Substitutions in a nanobody directed at a Desulfovibrio LprI family protein

Target, a lysozyme inhibitor LprI family protein from Desulfovibrio: MNPPTGSQSTAPDADQDDFSPAQADSLFSPAYQACMDRAAGVTTDMQDCIAAELERLEKVIALKQVALAPVLGEERAKSLHEAVVAWESLRKNGSSAMYDPDGGTLSPLIASMWYLEQTARMAQWLNNLGENAE

Starting nanobody (both chains are numbered sequentially as shown): EVQLQASGGGFVQPGGSLRLSCAASGSLSGIYVIGWFRQAPGKEREFVSAIFLKFSRYSYYADSVKGRFTISRDNSKNTVYLQMNSLRAEDTATYYCAPTKRELTDANYPYWGQGTQVTVSS

The predicted pose of the binder on its target:
Amino acid sequence: MNPPTGSQSTAPDADQDDFSPAQADSLFSPAYQACMDRAAGVTTDMQDCIAAELERLEKVIALKQVALAPVLGEERAKSLHEAVVAWESLRKNGSSAMYDPDGGTLSPLIASMWYLEQTARMAQWLNNLGENAE
Amino acid sequence: EVQLQASGGGFVQPGGSLRLSCAASGSLSGIYVIGWFRQAPGKEREFVSAIFLKFSRYSYYADSVKGRFTISRDNSKNTVYLQMNSLRAEDTATYYCAPTKRELTDANYPYWGQGTQVTVSS
Repeated sequence: MNPPTGSQSTAPDADQDDFSPAQADSLFSPAYQACMDRAAGVTTDMQDCIAAELERLEKVIALKQVALAPVLGEERAKSLHEAVVAWESLRKNGSSAMYDPDGGTLSPLIASMWYLEQTARMAQWLNNLGENAE
Repeated sequence: EVQLQASGGGFVQPGGSLRLSCAASGSLSGIYVIGWFRQAPGKEREFVSAIFLKFSRYSYYADSVKGRFTISRDNSKNTVYLQMNSLRAEDTATYYCAPTKRELTDANYPYWGQGTQVTVSS
């Protein structure tokens, strides 16, 4: 990766870990971004935006997983399957661990946003794996 | 517990700009959302803007400030900023920053500190 991020001058250096140039908001669709803007901080509307984006991403993951299995061959396809199983457990249990029943509406929202991020990262990982598969 | 200190207030003419800073005394690693709030004399404290510090970087604003105010974060300095443009007399208030704990727009948090005064006068 060679783009000269210095051309954007470097107030964005402060945001580097959260807004990595390689990962800058490519995780989520424009539809999700627009939905969240319309929600304007209304928690139930934000949860609806998250649910819709999850549905989209889960379809992407399912399709990529099916497409990759025959291309990877038997041993690598087995490893992919076990990785997907572990990932499902991670996002489910991690989200449950983040839920604070005394945390108002913010705690479930934070848990949902984390769950969505894990889902988007899995979709991205599968895309990258597919680009490198022979 | 991390403490948040607002600064950068001052006097400005209508239509002018100011940038407020919210500096953390320690790590922000346990905080998901930081909000700006304001209180004019004789009025209740009201929500202005907030930013998510983790996951996707999402910001949201009260209707009265949308399009005029921008919230941002500088990770390297543990600082959140509120850029206030096109200021109006009704923006005159003491401004505070705080973590939001239970609700995105209602910070029921007891440690407000002194705040920083913004006065918009013609």

Every structure and binding outcome described here is a computational prediction, not a measurement.

(1) The first candidate carries S56T in CDR2, where the serine only grazes target Phe28. The substitution is predicted to be damaging. Threonine rests against Phe28 and binder Phe55 reaches target Met98, but the nanobody moves, perhaps to accommodate the branched side chain.

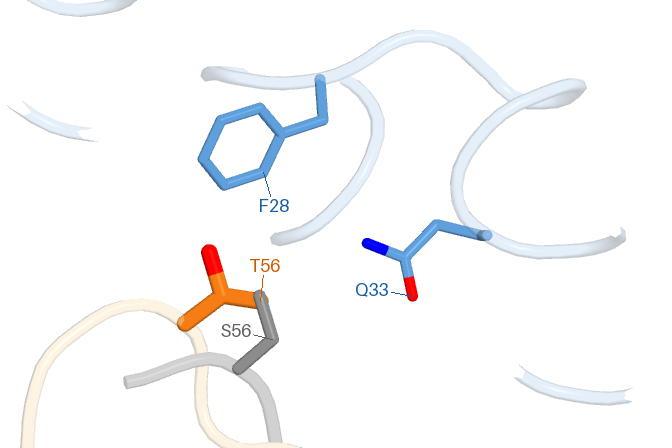
S56T near target Phe28 and Gln33, with the old side chain in gray, the new one in orange and target residues in blue. In every panel, a dashed line is a polar contact in that particular model; the discussion ignores those that don't recur across predictions.

(2) L53D alters a CDR2 leucine with no consistent target contact. The predicted effect is damaging, and the complex can no longer be modelled reliably. Lost contacts cannot explain this. The starting sequence remains the best design so far.

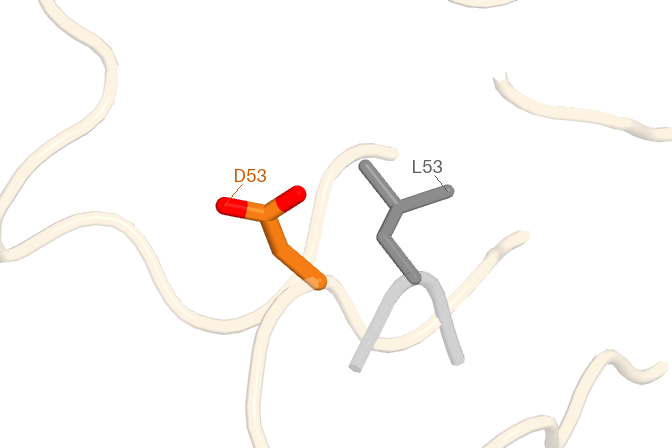
L53D, with no target residue near enough to be drawn.

(3) Y58R replaces a CDR2 tyrosine lying against target Met36. This is predicted to be advantageous and is carried forward. Arginine retains Met36, hydrogen-bonds to the backbone and side chain of target Gln33, and forms a salt bridge with target Asp37. These polar links probably account for the gain. Binder Ser56 also meets target Met113, while binder Phe55 trades target Glu117 for Met98.

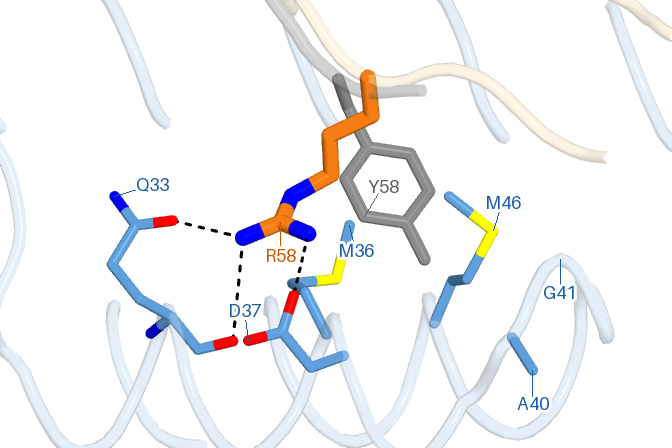
Y58R with target Gln33, Met36 and Asp37.

(4) Binder Phe52, in CDR2, sits among target Met46, Leu109, Ile110 and Met113. Changing it through F52I is predicted to be damaging. Isoleucine reaches only Met113, and binder Arg58 loses its bond to the target Gln33 backbone. A smaller, branched side chain apparently cannot span this hydrophobic patch.

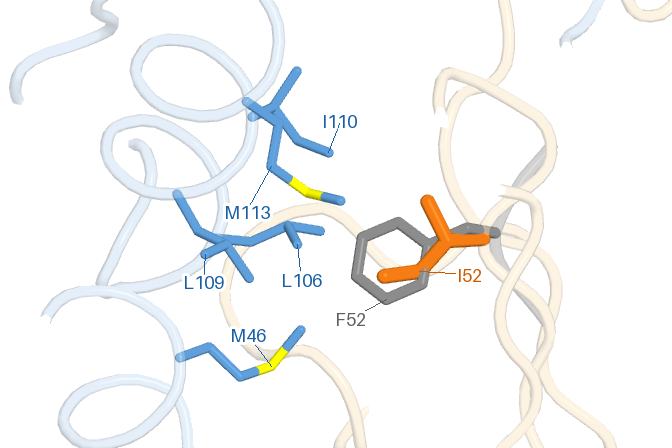
F52I with target Met46, Leu109, Ile110 and Met113.

(5) Y32R changes a CDR1 tyrosine that touches target Ile110. The candidate is predicted to be damaging relative to the best design so far. Arginine still touches Ile110, but the nanobody sits differently. A flexible, charged side chain may suit this nonpolar surface less well than a ring.

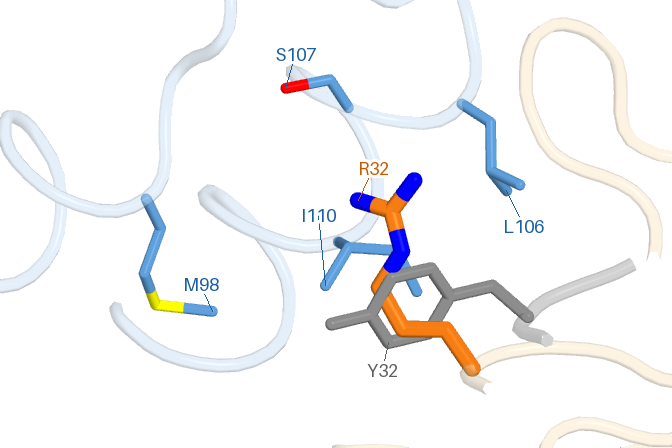
Y32R with target Met98, Leu106 and Ile110.

(6) L53K/R102S alters binder Leu53, now brushing target Asp18, and Arg102 in CDR3. The arginine hydrogen-bonds to the backbone of target Asp102, lies along Gly103 and Gly104, and pairs backbone to backbone with Thr105 and Leu106. The combination is predicted to be severely damaging. Lysine finds no lasting partner, serine keeps only the Leu106 bond, and binder Phe55, Arg58 and Glu103 lose interactions as the nanobody moves. A loosened CDR3 is a plausible cause, though the substitutions cannot be separated.

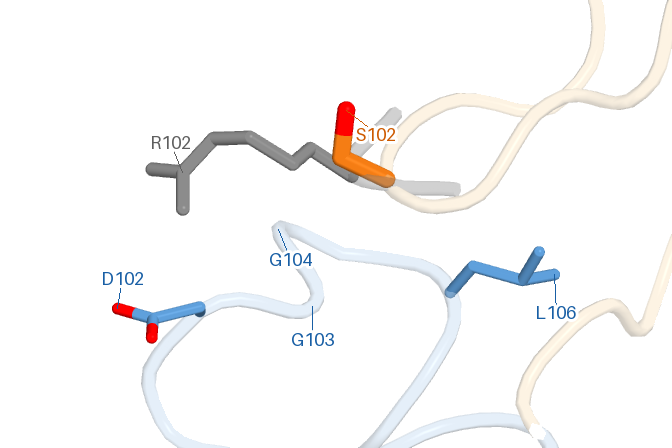
R102S with target Asp102, Gly103, Gly104 and Leu106.

(7) R102F changes the same arginine alone, at the target's Asp102–Leu106 segment, and is predicted to be damaging. Phenylalanine touches only Gly104. In a displaced arrangement, binder Thr100 and Lys101 take up contacts with the segment, but binder Arg58 and Glu103 lose bonds to the target backbone. Arginine's length and hydrogen-bond donors seem to help keep CDR3 in register.

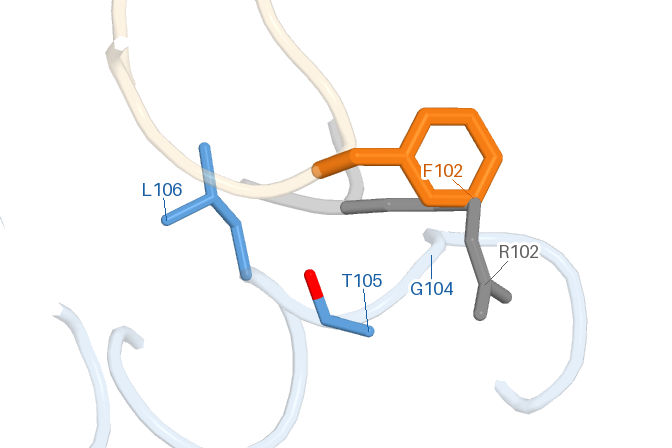
R102F with target Gly104, Thr105 and Leu106, the old binder superposed on the new pose.

(8) R57S/T100V replaces a CDR2 arginine salt-bridged to target Asp17 and a CDR3 threonine in marginal contact with target Leu106. The pair is predicted to be advantageous and joins Y58R in the best design so far. The nanobody resettles, with serine touching target Pro21 and hydrogen-bonding to Asp25 through both backbone and side chain. Valine rests on Leu106, while binder Ser56 largely withdraws from target Met113. Either the closer polar contact or the better hydrophobic match could be responsible.

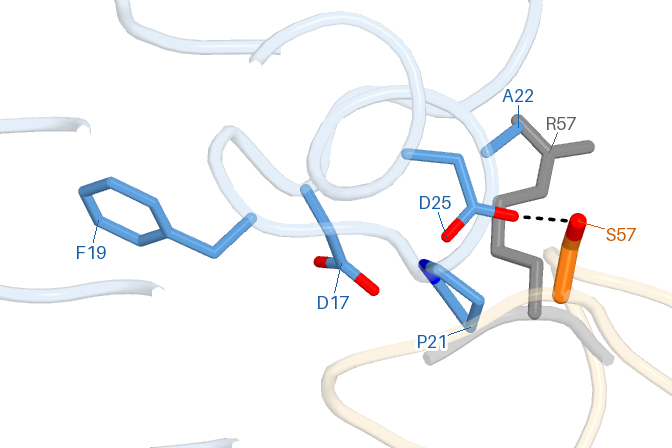
R57S with target Asp17, Pro21 and Asp25.

(9) In L53M/S56N, the original leucine skims target Pro21, and the serine skims Pro21, Asp25 and Met113. The prediction is that this pair is damaging. Methionine makes no persistent contact, while asparagine meets target Phe28. The nanobody moves, and binder Ser57 loses target Pro21 and its backbone bond to Asp25. As with S56T, a larger residue at position 56 may displace CDR2, although L53M could contribute.

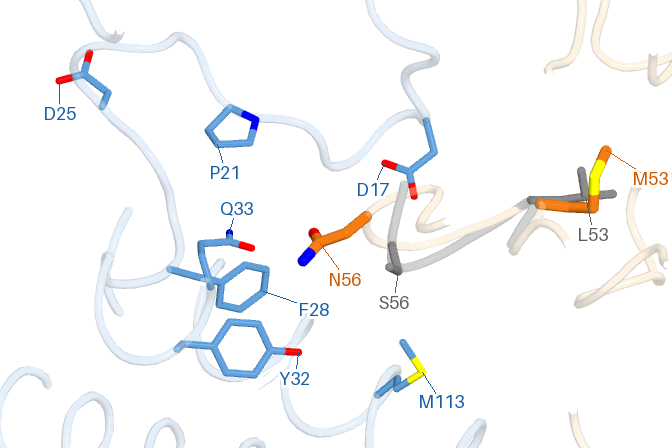
L53M/S56N with target Pro21, Asp25, Phe28 and Met113.

(10) F52H replaces the binder ring that now contacts target Met46, Ile110 and Met113. It is predicted to be severely damaging, and no dependable binding geometry emerges. Histidine is probably too small and polar for this patch.

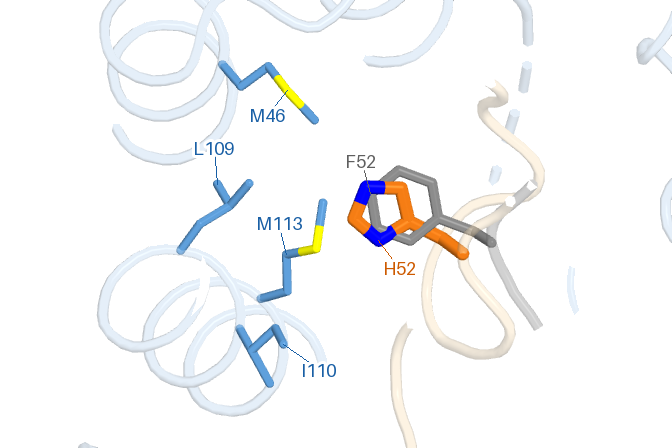
F52H with target Met46, Leu109, Ile110 and Met113.

(11) F52Y adds a hydroxyl to that ring, amid the same target residues. This too is predicted to be severely damaging. Tyrosine preserves all those contacts, and binder Tyr60 even gains target Met46, so the contacts do not explain the result. Burying a hydroxyl without a partner may be costly.

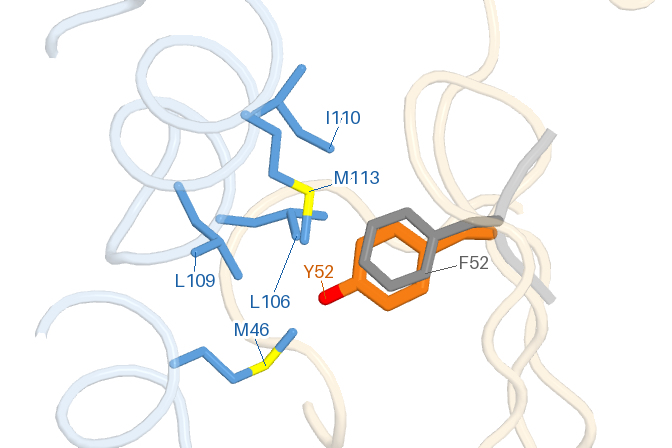
F52Y with target Met46, Ile110 and Met113.

(12) R58Y restores the original tyrosine in place of the arginine that engages target Gln33, Met36 and Asp37. The reversion is predicted to be advantageous and is kept. Tyrosine now hydrogen-bonds to the backbone of target Met36, Ala40 and Gly41 and lies against Met36 and Met46. Binder Ser56 gains a bond to target Asp25, and binder Leu104 reaches target Met46 and Leu109, although binder Tyr32, Val33 and Tyr60 give up some packing. The repositioning that accompanied R57S/T100V probably allows a fit that tyrosine lacked at the start, so the preferred residue here seems to depend on context.

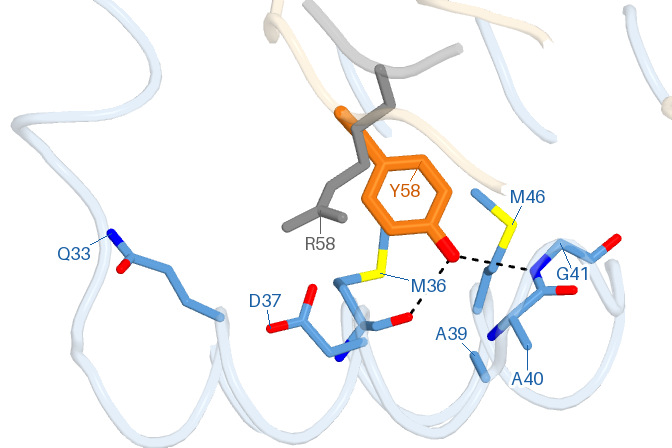
R58Y with target Met36, Asp37, Ala40, Gly41 and Met46.

(13) G26F/L104D changes a CDR1 glycine with no regular target partner and a CDR3 leucine nestled against target Gly41, Met46 and Leu109. Together they are predicted to be severely damaging, leaving the nanobody's placement uncertain. A carboxylate on this nonpolar surface is a likely cause, but replacing glycine might also distort CDR1.

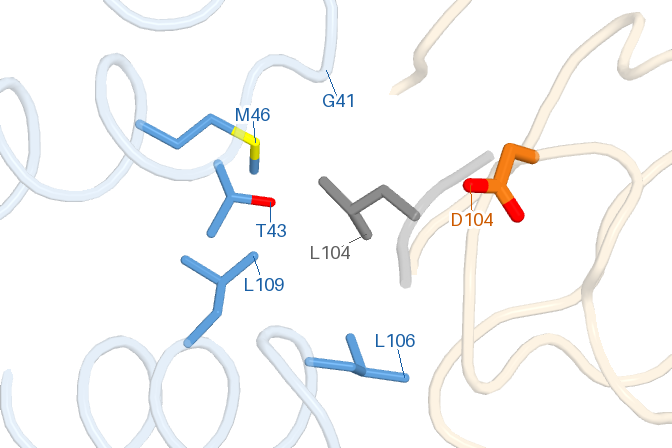
L104D with target Gly41, Met46 and Leu109, the variant superposed on the earlier design's pose.

(14) Y58T/R102N replaces the binder tyrosine contacting target Met36, Ala40, Gly41 and Met46, and the arginine running along target Asp102–Leu106. The predicted outcome is severely damaging. Threonine makes no sustained contact, and asparagine bonds only to target Thr105. The nanobody moves and gains some hydrophobic contacts, but binder Ser56, Ser57 and Glu103 lose hydrogen bonds. Both replacements may be too short, and their separate effects are unknown.

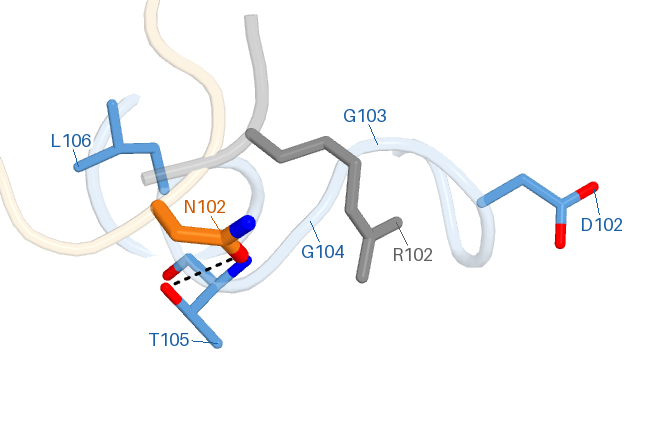
R102N with target Asp102, Gly104, Thr105 and Leu106.

(15) S27A/L104A alters a CDR1 serine hydrogen-bonded to target Asp15 and the leucine against target Gly41, Met46 and Leu109. This candidate is predicted to be severely damaging and yields no trustworthy complex. Alanine can neither supply the serine's hydroxyl nor fill the leucine's space, and either loss could matter.

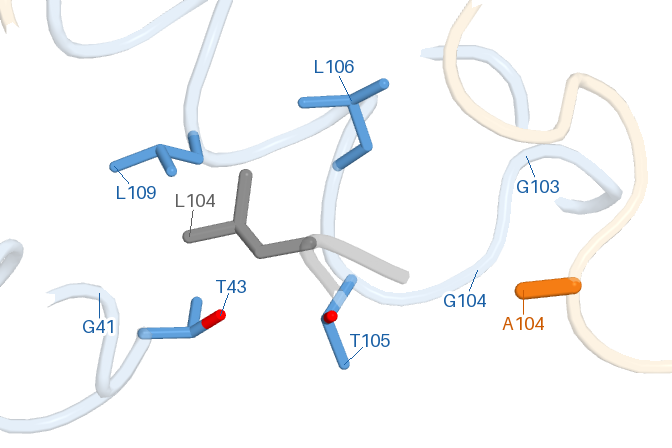
L104A with target Gly41, Leu106 and Leu109, the variant superposed on the earlier design's pose.

The best design overall is candidate 12, which differs from the start only by R57S/T100V. It is predicted to be far better than the starting nanobody, with a confidently modelled interface.

Final sequence: EVQLQASGGGFVQPGGSLRLSCAASGSLSGIYVIGWFRQAPGKEREFVSAIFLKFSSYSYYADSVKGRFTISRDNSKNTVYLQMNSLRAEDTATYYCAPVKRELTDANYPYWGQGTQVTVSS

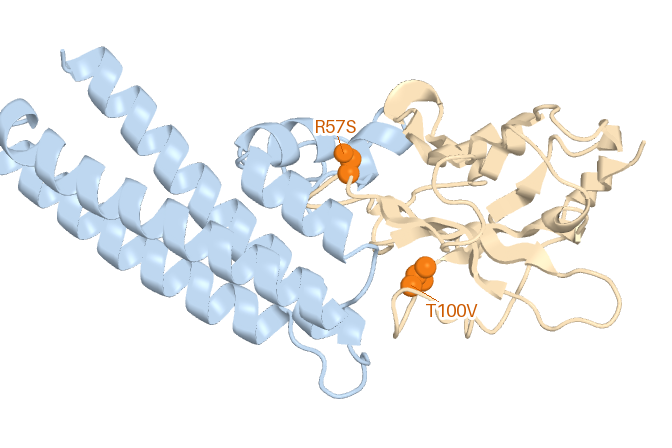
The final complex, with the target in pale blue, the binder in pale orange and side chains that differ from the start as orange spheres.

The predictions favor a nonpolar center against target Met46, Leu109, Ile110 and Met113. Binder Phe52 is preferred over isoleucine, histidine and even tyrosine, and Tyr32 over arginine. Binder Phe55, never varied, and Leu104, varied only in pairs, complete this surface. Around it, the models favor hydrogen bonds: binder Arg102 and Glu103 along the target's Asp102–Leu106 segment, the small Ser56 and Ser57 at target Asp25, and Tyr58 at the target backbone around Ala40. Ser57 is supported only together with Val100, and Tyr58 surpasses arginine only in that background. The predictions argue against polar groups in the center, larger residues at binder position 56, aspartate at 53 and replacement of Arg102. Salt bridges appear dispensable, since those to target Asp17 and Asp37 both disappear in candidates predicted to be advantageous.